Shaping a minibinder to a helical face of L-2-amino-thiazoline-4-carboxylic acid hydrolase

A surface that mixes aromatic and aliphatic side chains with charged ones poses a double problem: a binder must cover the oily parts without leaving buried polar groups short of partners. The helical site on this Chloroflexota enzyme, L-2-amino-thiazoline-4-carboxylic acid hydrolase, was such a surface, and a 90-residue minibinder met it with its first two helices. All structures and outcomes here were predicted by computer, and none was checked by experiment.

Target sequence: MAELEDYSGPFKTDLKLEDFSKEALIRLYVAACKDYLGIDGIWLALLRQKYGDQVAFQHDVEIWEPGTKGEVRRTREALNIWGDDVEAVMKYIQTSASLGGLFHIDCELMDKNHGRYTINRCNALDYFEKHGDETLLKQACYELCIPYNQRSADWFNPKIKWTAVKLPPRKSKDEPACVWDITLEE

Starting binder: SLKDNILGMLNFLAEVLPMLQKMVDEALAKGDGVSERYLAFLDAQADNMALHEHAISKIMKQNGLGDDENFKQFKKDFADYQADVEKLLS

A model of the two together, with the target as the first chain:
């Protein structure tokens, strides 16, 4: 029986997700990743409206301690990523819902103790640049992303550092949105 | 004030939690009549609520509100909710 490329045909009572082609499942995965981060954004907006920026921004930072723990665990389980080294973290970056599932990421494993990845297009940054929203840029790219990324590394190995090489603002859209290093010393 | 805003957020979460608990209670009462899809939905809701409980707990403690009676009650109610979800999914 042919794989379903989409679901424009008749309803199938006994439908299973494996009935879909690989390409269709990737589209579903990307959509689910967008829904995952979209709900976080909606919560942030509502908490800001009801309880003010200080409470909402602190809440936004704090939920990602357990949030990254769950995402790291589930991604590692789904793909059998069991190492505690830079390579394992780079595999997670390529595939996780908050990273590889949302962004087109250029990854390089320079050696066993040093990986780098580049995000060239970030829809959130595009929004901040279009609206000139420096406050939200700083909250998202600095106050959230820096601790969020390091917390993700810590679930693999607390000796791994996940550090910013280049963060917004950028001089033009020809520059990367952000660049990060994954390192293990000693 | 900042403390009033924090307490407002706690009160919102404390109002949502019994709605989630009721859904779990109804699922426990139905037993084998609950679909796998609905169990997955309840599981996802519990995971989401756990994120919010973690965040409010950190915020309350960081702002000297760790002994607030509504906070203590919320933590107790959340622990009961989480235990019932674990029972449902086991």

Each variant was compared with the parent sequence, meaning the best design up to that point. Edits always refer to the binder.

The first variant, M9->L in helix 1, was predicted to bind far more tightly. Methionine had lain against target L47, Y51, V55 and H59, whereas leucine touched only Y51, so the contacts did not explain the gain. Leucine favors helices and has less flexibility to lose on binding, which may have helped. This variant became the parent sequence.

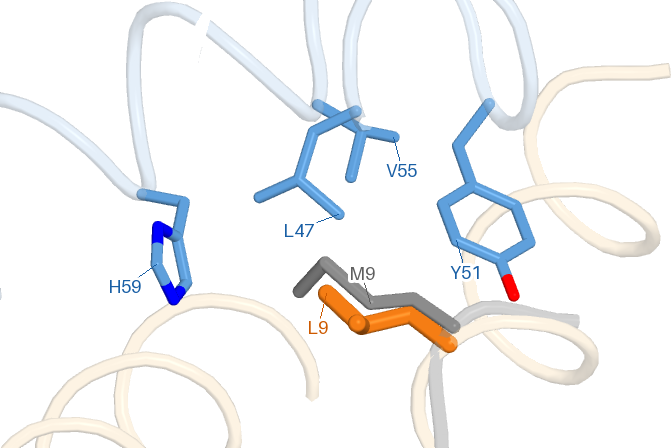
M9->L beside target L47, Y51, V55 and H59, with the old side chain in gray, the new in orange and target residues in blue. Dashes in these pictures mark polar contacts in a single prediction; the text goes by what most predictions agree on, which may be fewer bonds.

L2->K, near the start of helix 1, was expected to reduce affinity. Lysine rested on target Q54 as leucine had, perhaps adding a charge that found no partner. Leucine stayed.

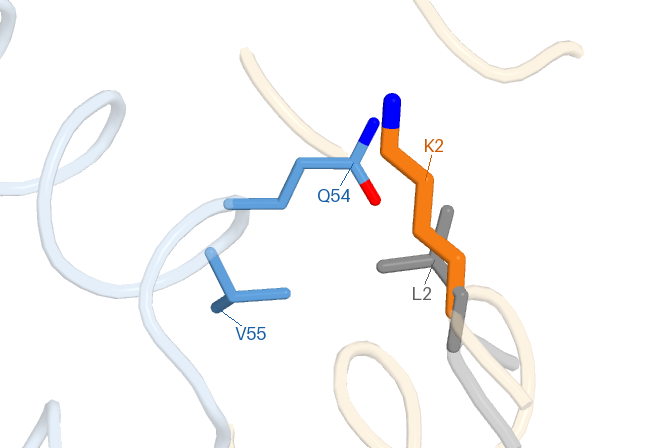
L2->K with target Q54 and V55.

Pairing A55->W with I59->T in helix 2 was predicted to diminish binding sharply. Alanine had fitted against target H59 and E62, and isoleucine against target Q58 and H59. The variant could not be placed reliably on the target, so its contacts were unknown. Tryptophan may have been too large for the space, though threonine could have shared the blame. Both were discarded.

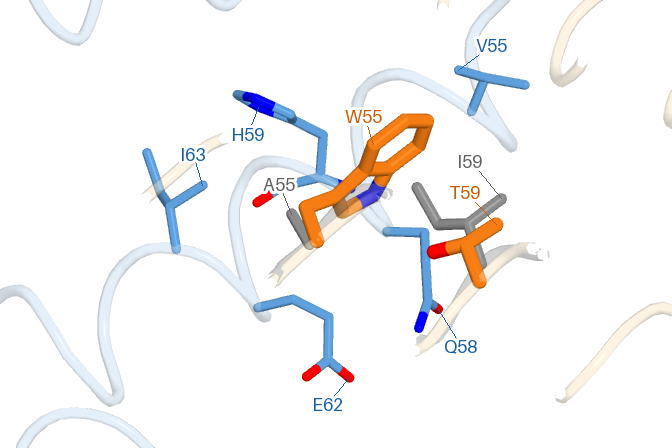
A55->W and I59->T with target V55, Q58, H59, E62 and I63.

L2->H together with L51->M was expected to enhance affinity. Histidine kept the contact with target Q54, added a hydrogen bond to it and reached target V55. In helix 2, leucine had covered target I63 and P66, and the longer methionine extended to W64 and G67 too. Either edit could have supplied the benefit, and both entered the parent sequence.

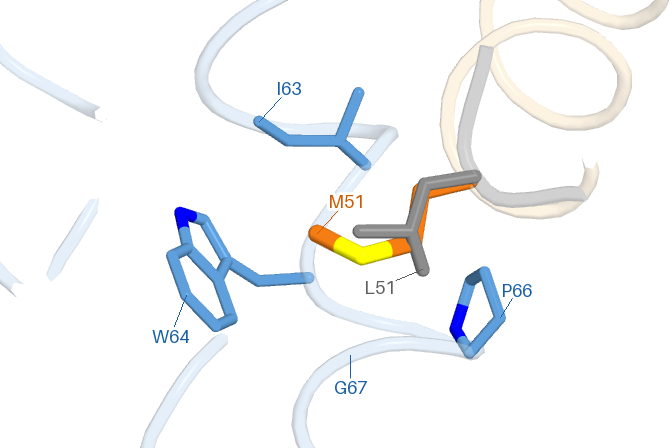
L51->M with target I63, W64, P66 and G67.

A variant carrying M51->L and I59->V was predicted to bind much more weakly. Leucine gave up target W64 and G67, while the smaller valine still met target Q58 and H59. Hydrogen bonds shifted elsewhere, and the backbone of binder G8 lost its bond to target Y51. Shortening both side chains may have unsettled the fit, and neither edit was kept.

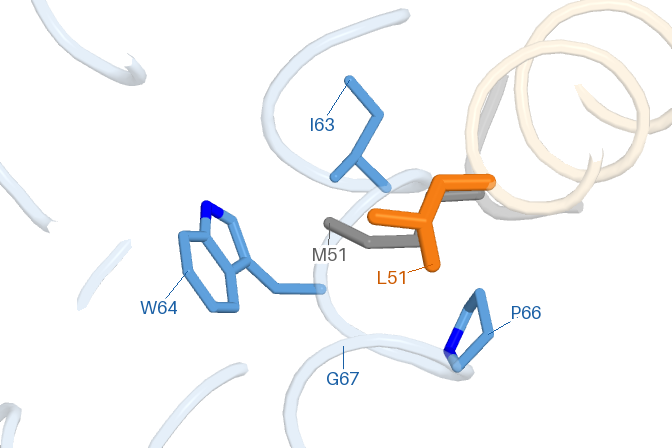
M51->L with target I63, W64, P66 and G67.

F12->L with K58->R was predicted to be harmful to binding. In helix 1, leucine lost phenylalanine's contact with target W43 and only grazed Y51. In helix 2, arginine preserved lysine's salt bridges to target E62 and E65 and no longer sat near the like charge of R151. The lost aromatic contact therefore seemed the likelier cause. The parent sequence stood.

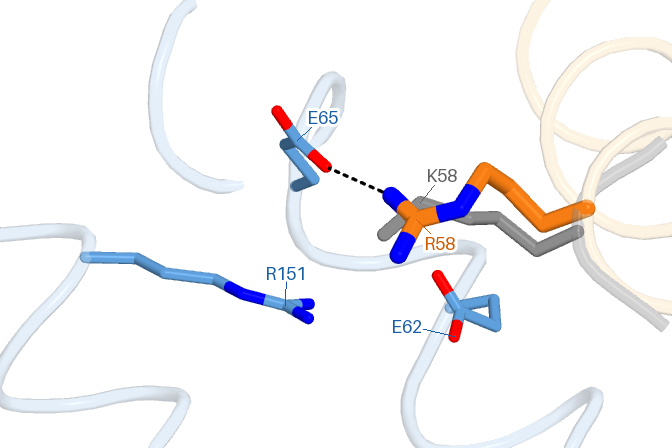
K58->R with target E62, E65 and R151.

Combining F12->I and I59->H was expected to lower affinity. Isoleucine at 12 also missed target W43, just brushing K50 and Y51. The new histidine retained contact with target Q58 and H59 and hydrogen-bonded to the latter, but the pair still fell short and was dropped.

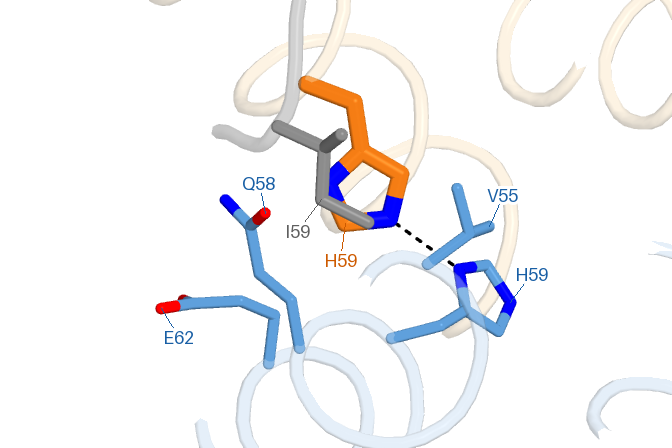
I59->H with target V55, Q58, H59 and E62.

H52->Y and K58->W, both in helix 2, were together predicted to weaken binding greatly. Histidine had touched target W43 and hydrogen-bonded to target H59. Tyrosine bonded to W43 instead and lay against W43, H59 and I63. Tryptophan settled on target Q58 and E62 but could not replace the salt bridges to E62 and E65, plausibly the main cost. Binder Q62 also lost its hydrogen bond to target Q58. Neither edit was retained.

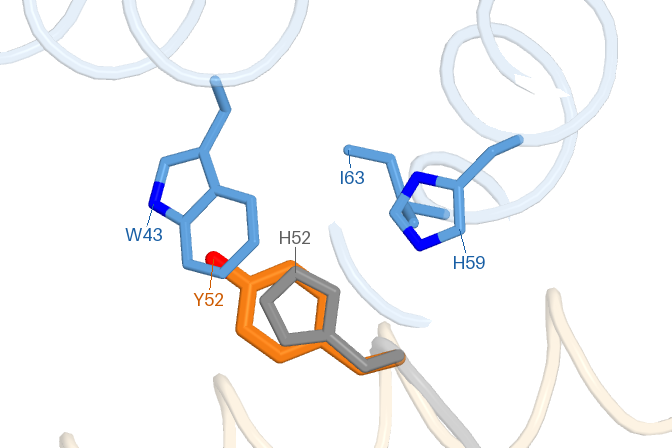
H52->Y with target W43, H59 and I63.

D47->E with H52->R, again in helix 2, was predicted to boost binding. Glutamate maintained aspartate's salt bridge to target R74. Arginine gave up the hydrogen bond to target H59 but stretched across W43, H59 and I63, a patch suited to its long chain and flat tip. Binder L9 now also reached target L47, V55 and H59, suggesting a closer fit overall. The edits were not separated, and both joined the parent sequence.

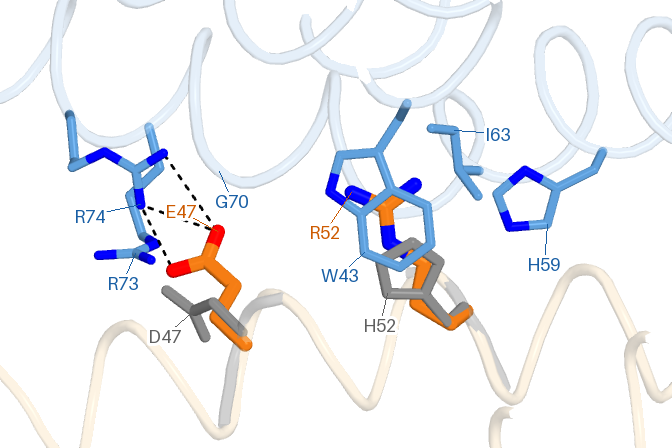
H52->R and D47->E with target W43, H59, I63, G70, R73 and R74.

The variant with E47->V and M51->Q was predicted to bind more weakly. Valine lost the salt bridge to target R74 and found no lasting contact. Glutamine still touched target I63, P66 and G67 but lost W64, and its amide probably suited this nonpolar patch less well. Both were set aside.

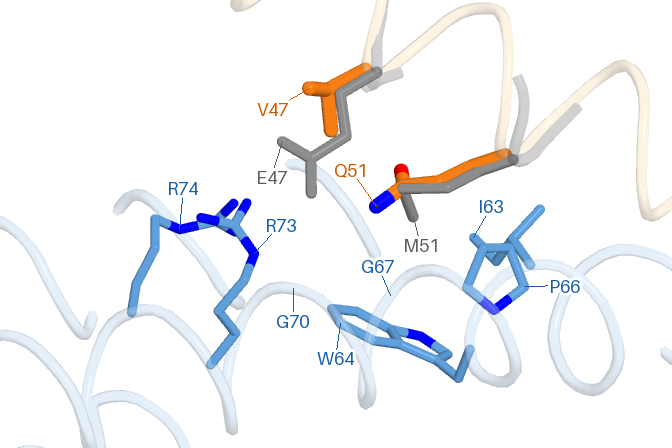
M51->Q and E47->V with target I63, W64, P66, G67, G70, R73 and R74.

N5->V plus E47->Y was expected to reduce affinity. In helix 1, valine touched target Y51 and V55 but could not make asparagine's hydrogen bond to the Y51 backbone, and the bond from binder G8 vanished too. Tyrosine lay along target G67, G70 and R74 and bonded to the G67 backbone, at the price of the salt bridge. The new contacts apparently did not repay the lost ones, so the parent sequence was unchanged.

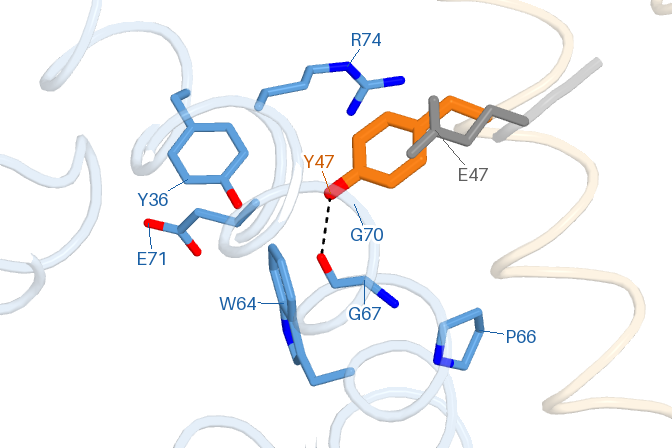
E47->Y with target G67, G70, R74 and their neighbors.

F12->I, made alone, was predicted to diminish binding and was not adopted. Isoleucine leaned on target Y51 and left W43. With no second edit involved, this supported the idea that position 12 benefited from a ring able to reach the tryptophan.

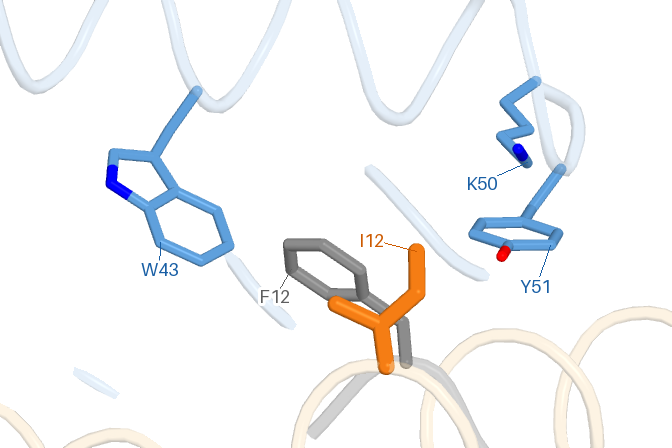
F12->I with target W43, K50 and Y51.

N5->F and F12->L were jointly predicted to be very harmful to binding. Both new side chains rested on target Y51, but the hydrogen bond from position 5 and the contact of position 12 with target W43 were gone. Nonpolar contact with Y51 seemed a poor substitute, and the variant was abandoned.

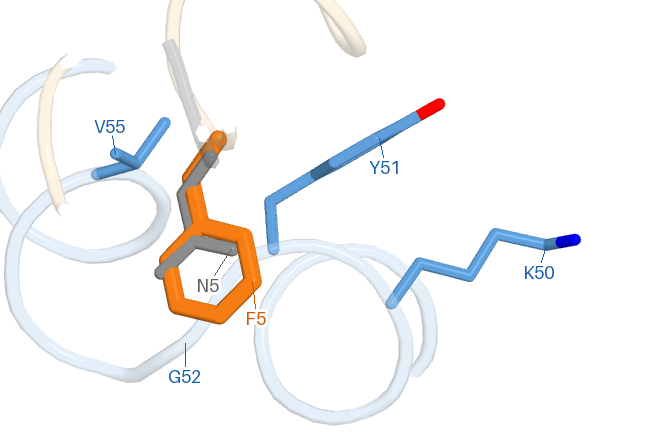
N5->F with target K50, Y51, G52 and V55.

For I6->L with H54->F, the prediction was weaker binding. Position 6, in helix 1, only skimmed target V55 with either side chain. In helix 2, phenylalanine covered target E65 and P66 as histidine had, but could not hydrogen-bond to E65, possibly leaving that carboxylate poorly satisfied. Neither edit went forward.

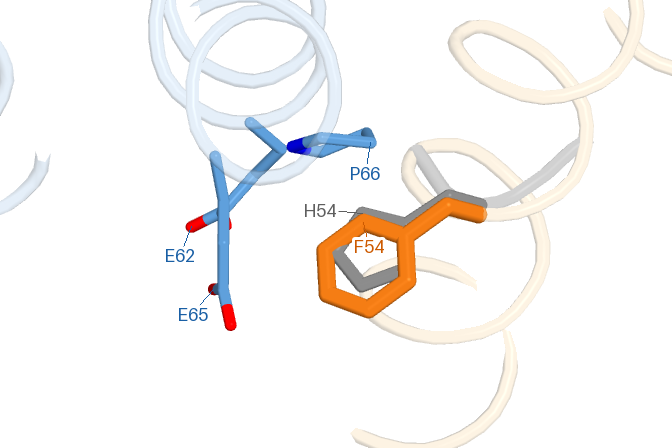
H54->F with target E62, E65 and P66.

L9->T was expected to lessen affinity. Leucine had nestled among target L47, Y51, V55 and H59, while threonine made only glancing contact with the first three. A short, polar side chain probably underfilled this largely hydrophobic hollow, so leucine remained.

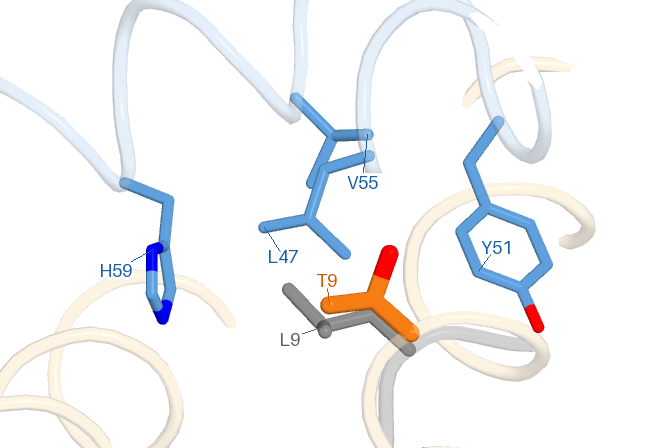
L9->T with target L47, Y51, V55 and H59.

With N5->M and R52->L, the binder was predicted to bind far more weakly. Methionine touched target Y51 without bonding to its backbone, and leucine kept target W43 but fell short of H59 and I63. Binder G8 lost its hydrogen bond and binder L9 lost target L47 and V55, suggesting that both helices had loosened. The edits were discarded.

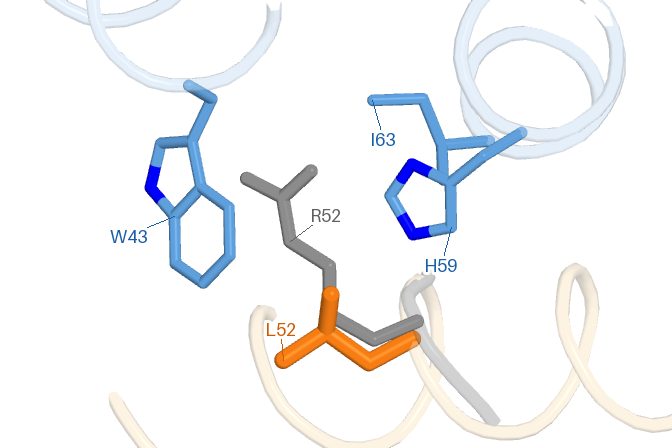
R52->L with target W43, H59 and I63.

M51->L with R52->H restored two starting residues and was predicted to reduce binding. Leucine again lost target W64 and G67. Histidine regained its hydrogen bond to target H59 but no longer spread over H59 and I63. Binder E47 gained a salt bridge to target R73, yet the longer side chains appeared to be worth more, and they stayed.

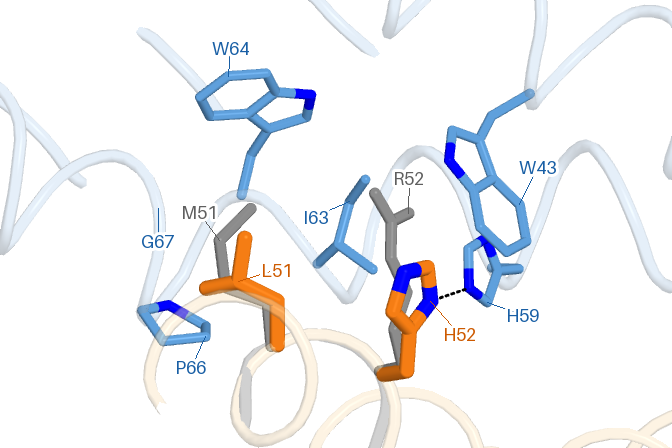
M51->L and R52->H with target W43, H59, I63, W64, P66 and G67.

The best design therefore carried L2->H, M9->L, D47->E, L51->M and H52->R. It was predicted to bind far more tightly than the starting binder, and its interface was modelled with confidence.

Final binder: SHKDNILGLLNFLAEVLPMLQKMVDEALAKGDGVSERYLAFLDAQAENMAMREHAISKIMKQNGLGDDENFKQFKKDFADYQADVEKLLS

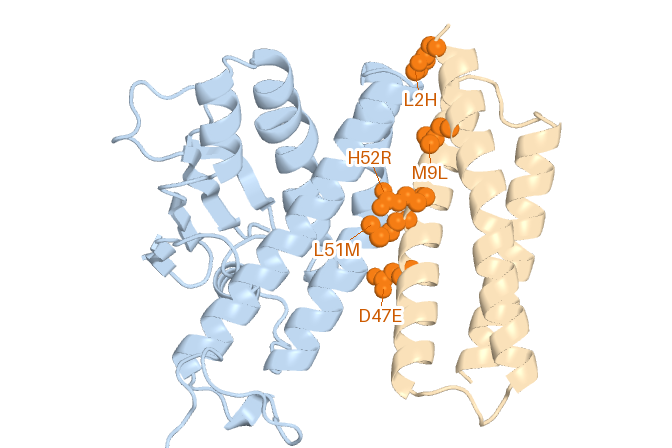
The final complex, with the target in pale blue, the binder in pale orange and side chains that differ from the start as orange spheres.

In binder helix 1, the predictions favored leucine at 9 among target L47, Y51, V55 and H59, and phenylalanine at 12 against target W43. These preferences had the clearest support, from single edits. The predictions also favored hydrogen-bonding side chains nearby: histidine at 2 for target Q54 and asparagine at 5 for the target Y51 backbone.

In helix 2, where the evidence came from paired edits, they favored long, flexible side chains: methionine at 51 over target I63, W64, P66 and G67, and arginine at 52 across target W43, H59 and I63. Around these, the preferred design placed an acid at 47 for target R74, histidine at 54 for target E65 and a positive charge at 58 for target E62 and E65, while keeping alanine at 55 and isoleucine at 59. The predictions argued against lysine at 2, threonine at 9, aliphatic replacements at 12, probably bulk at 55, and trading hydrogen bonds or salt bridges for nonpolar contact.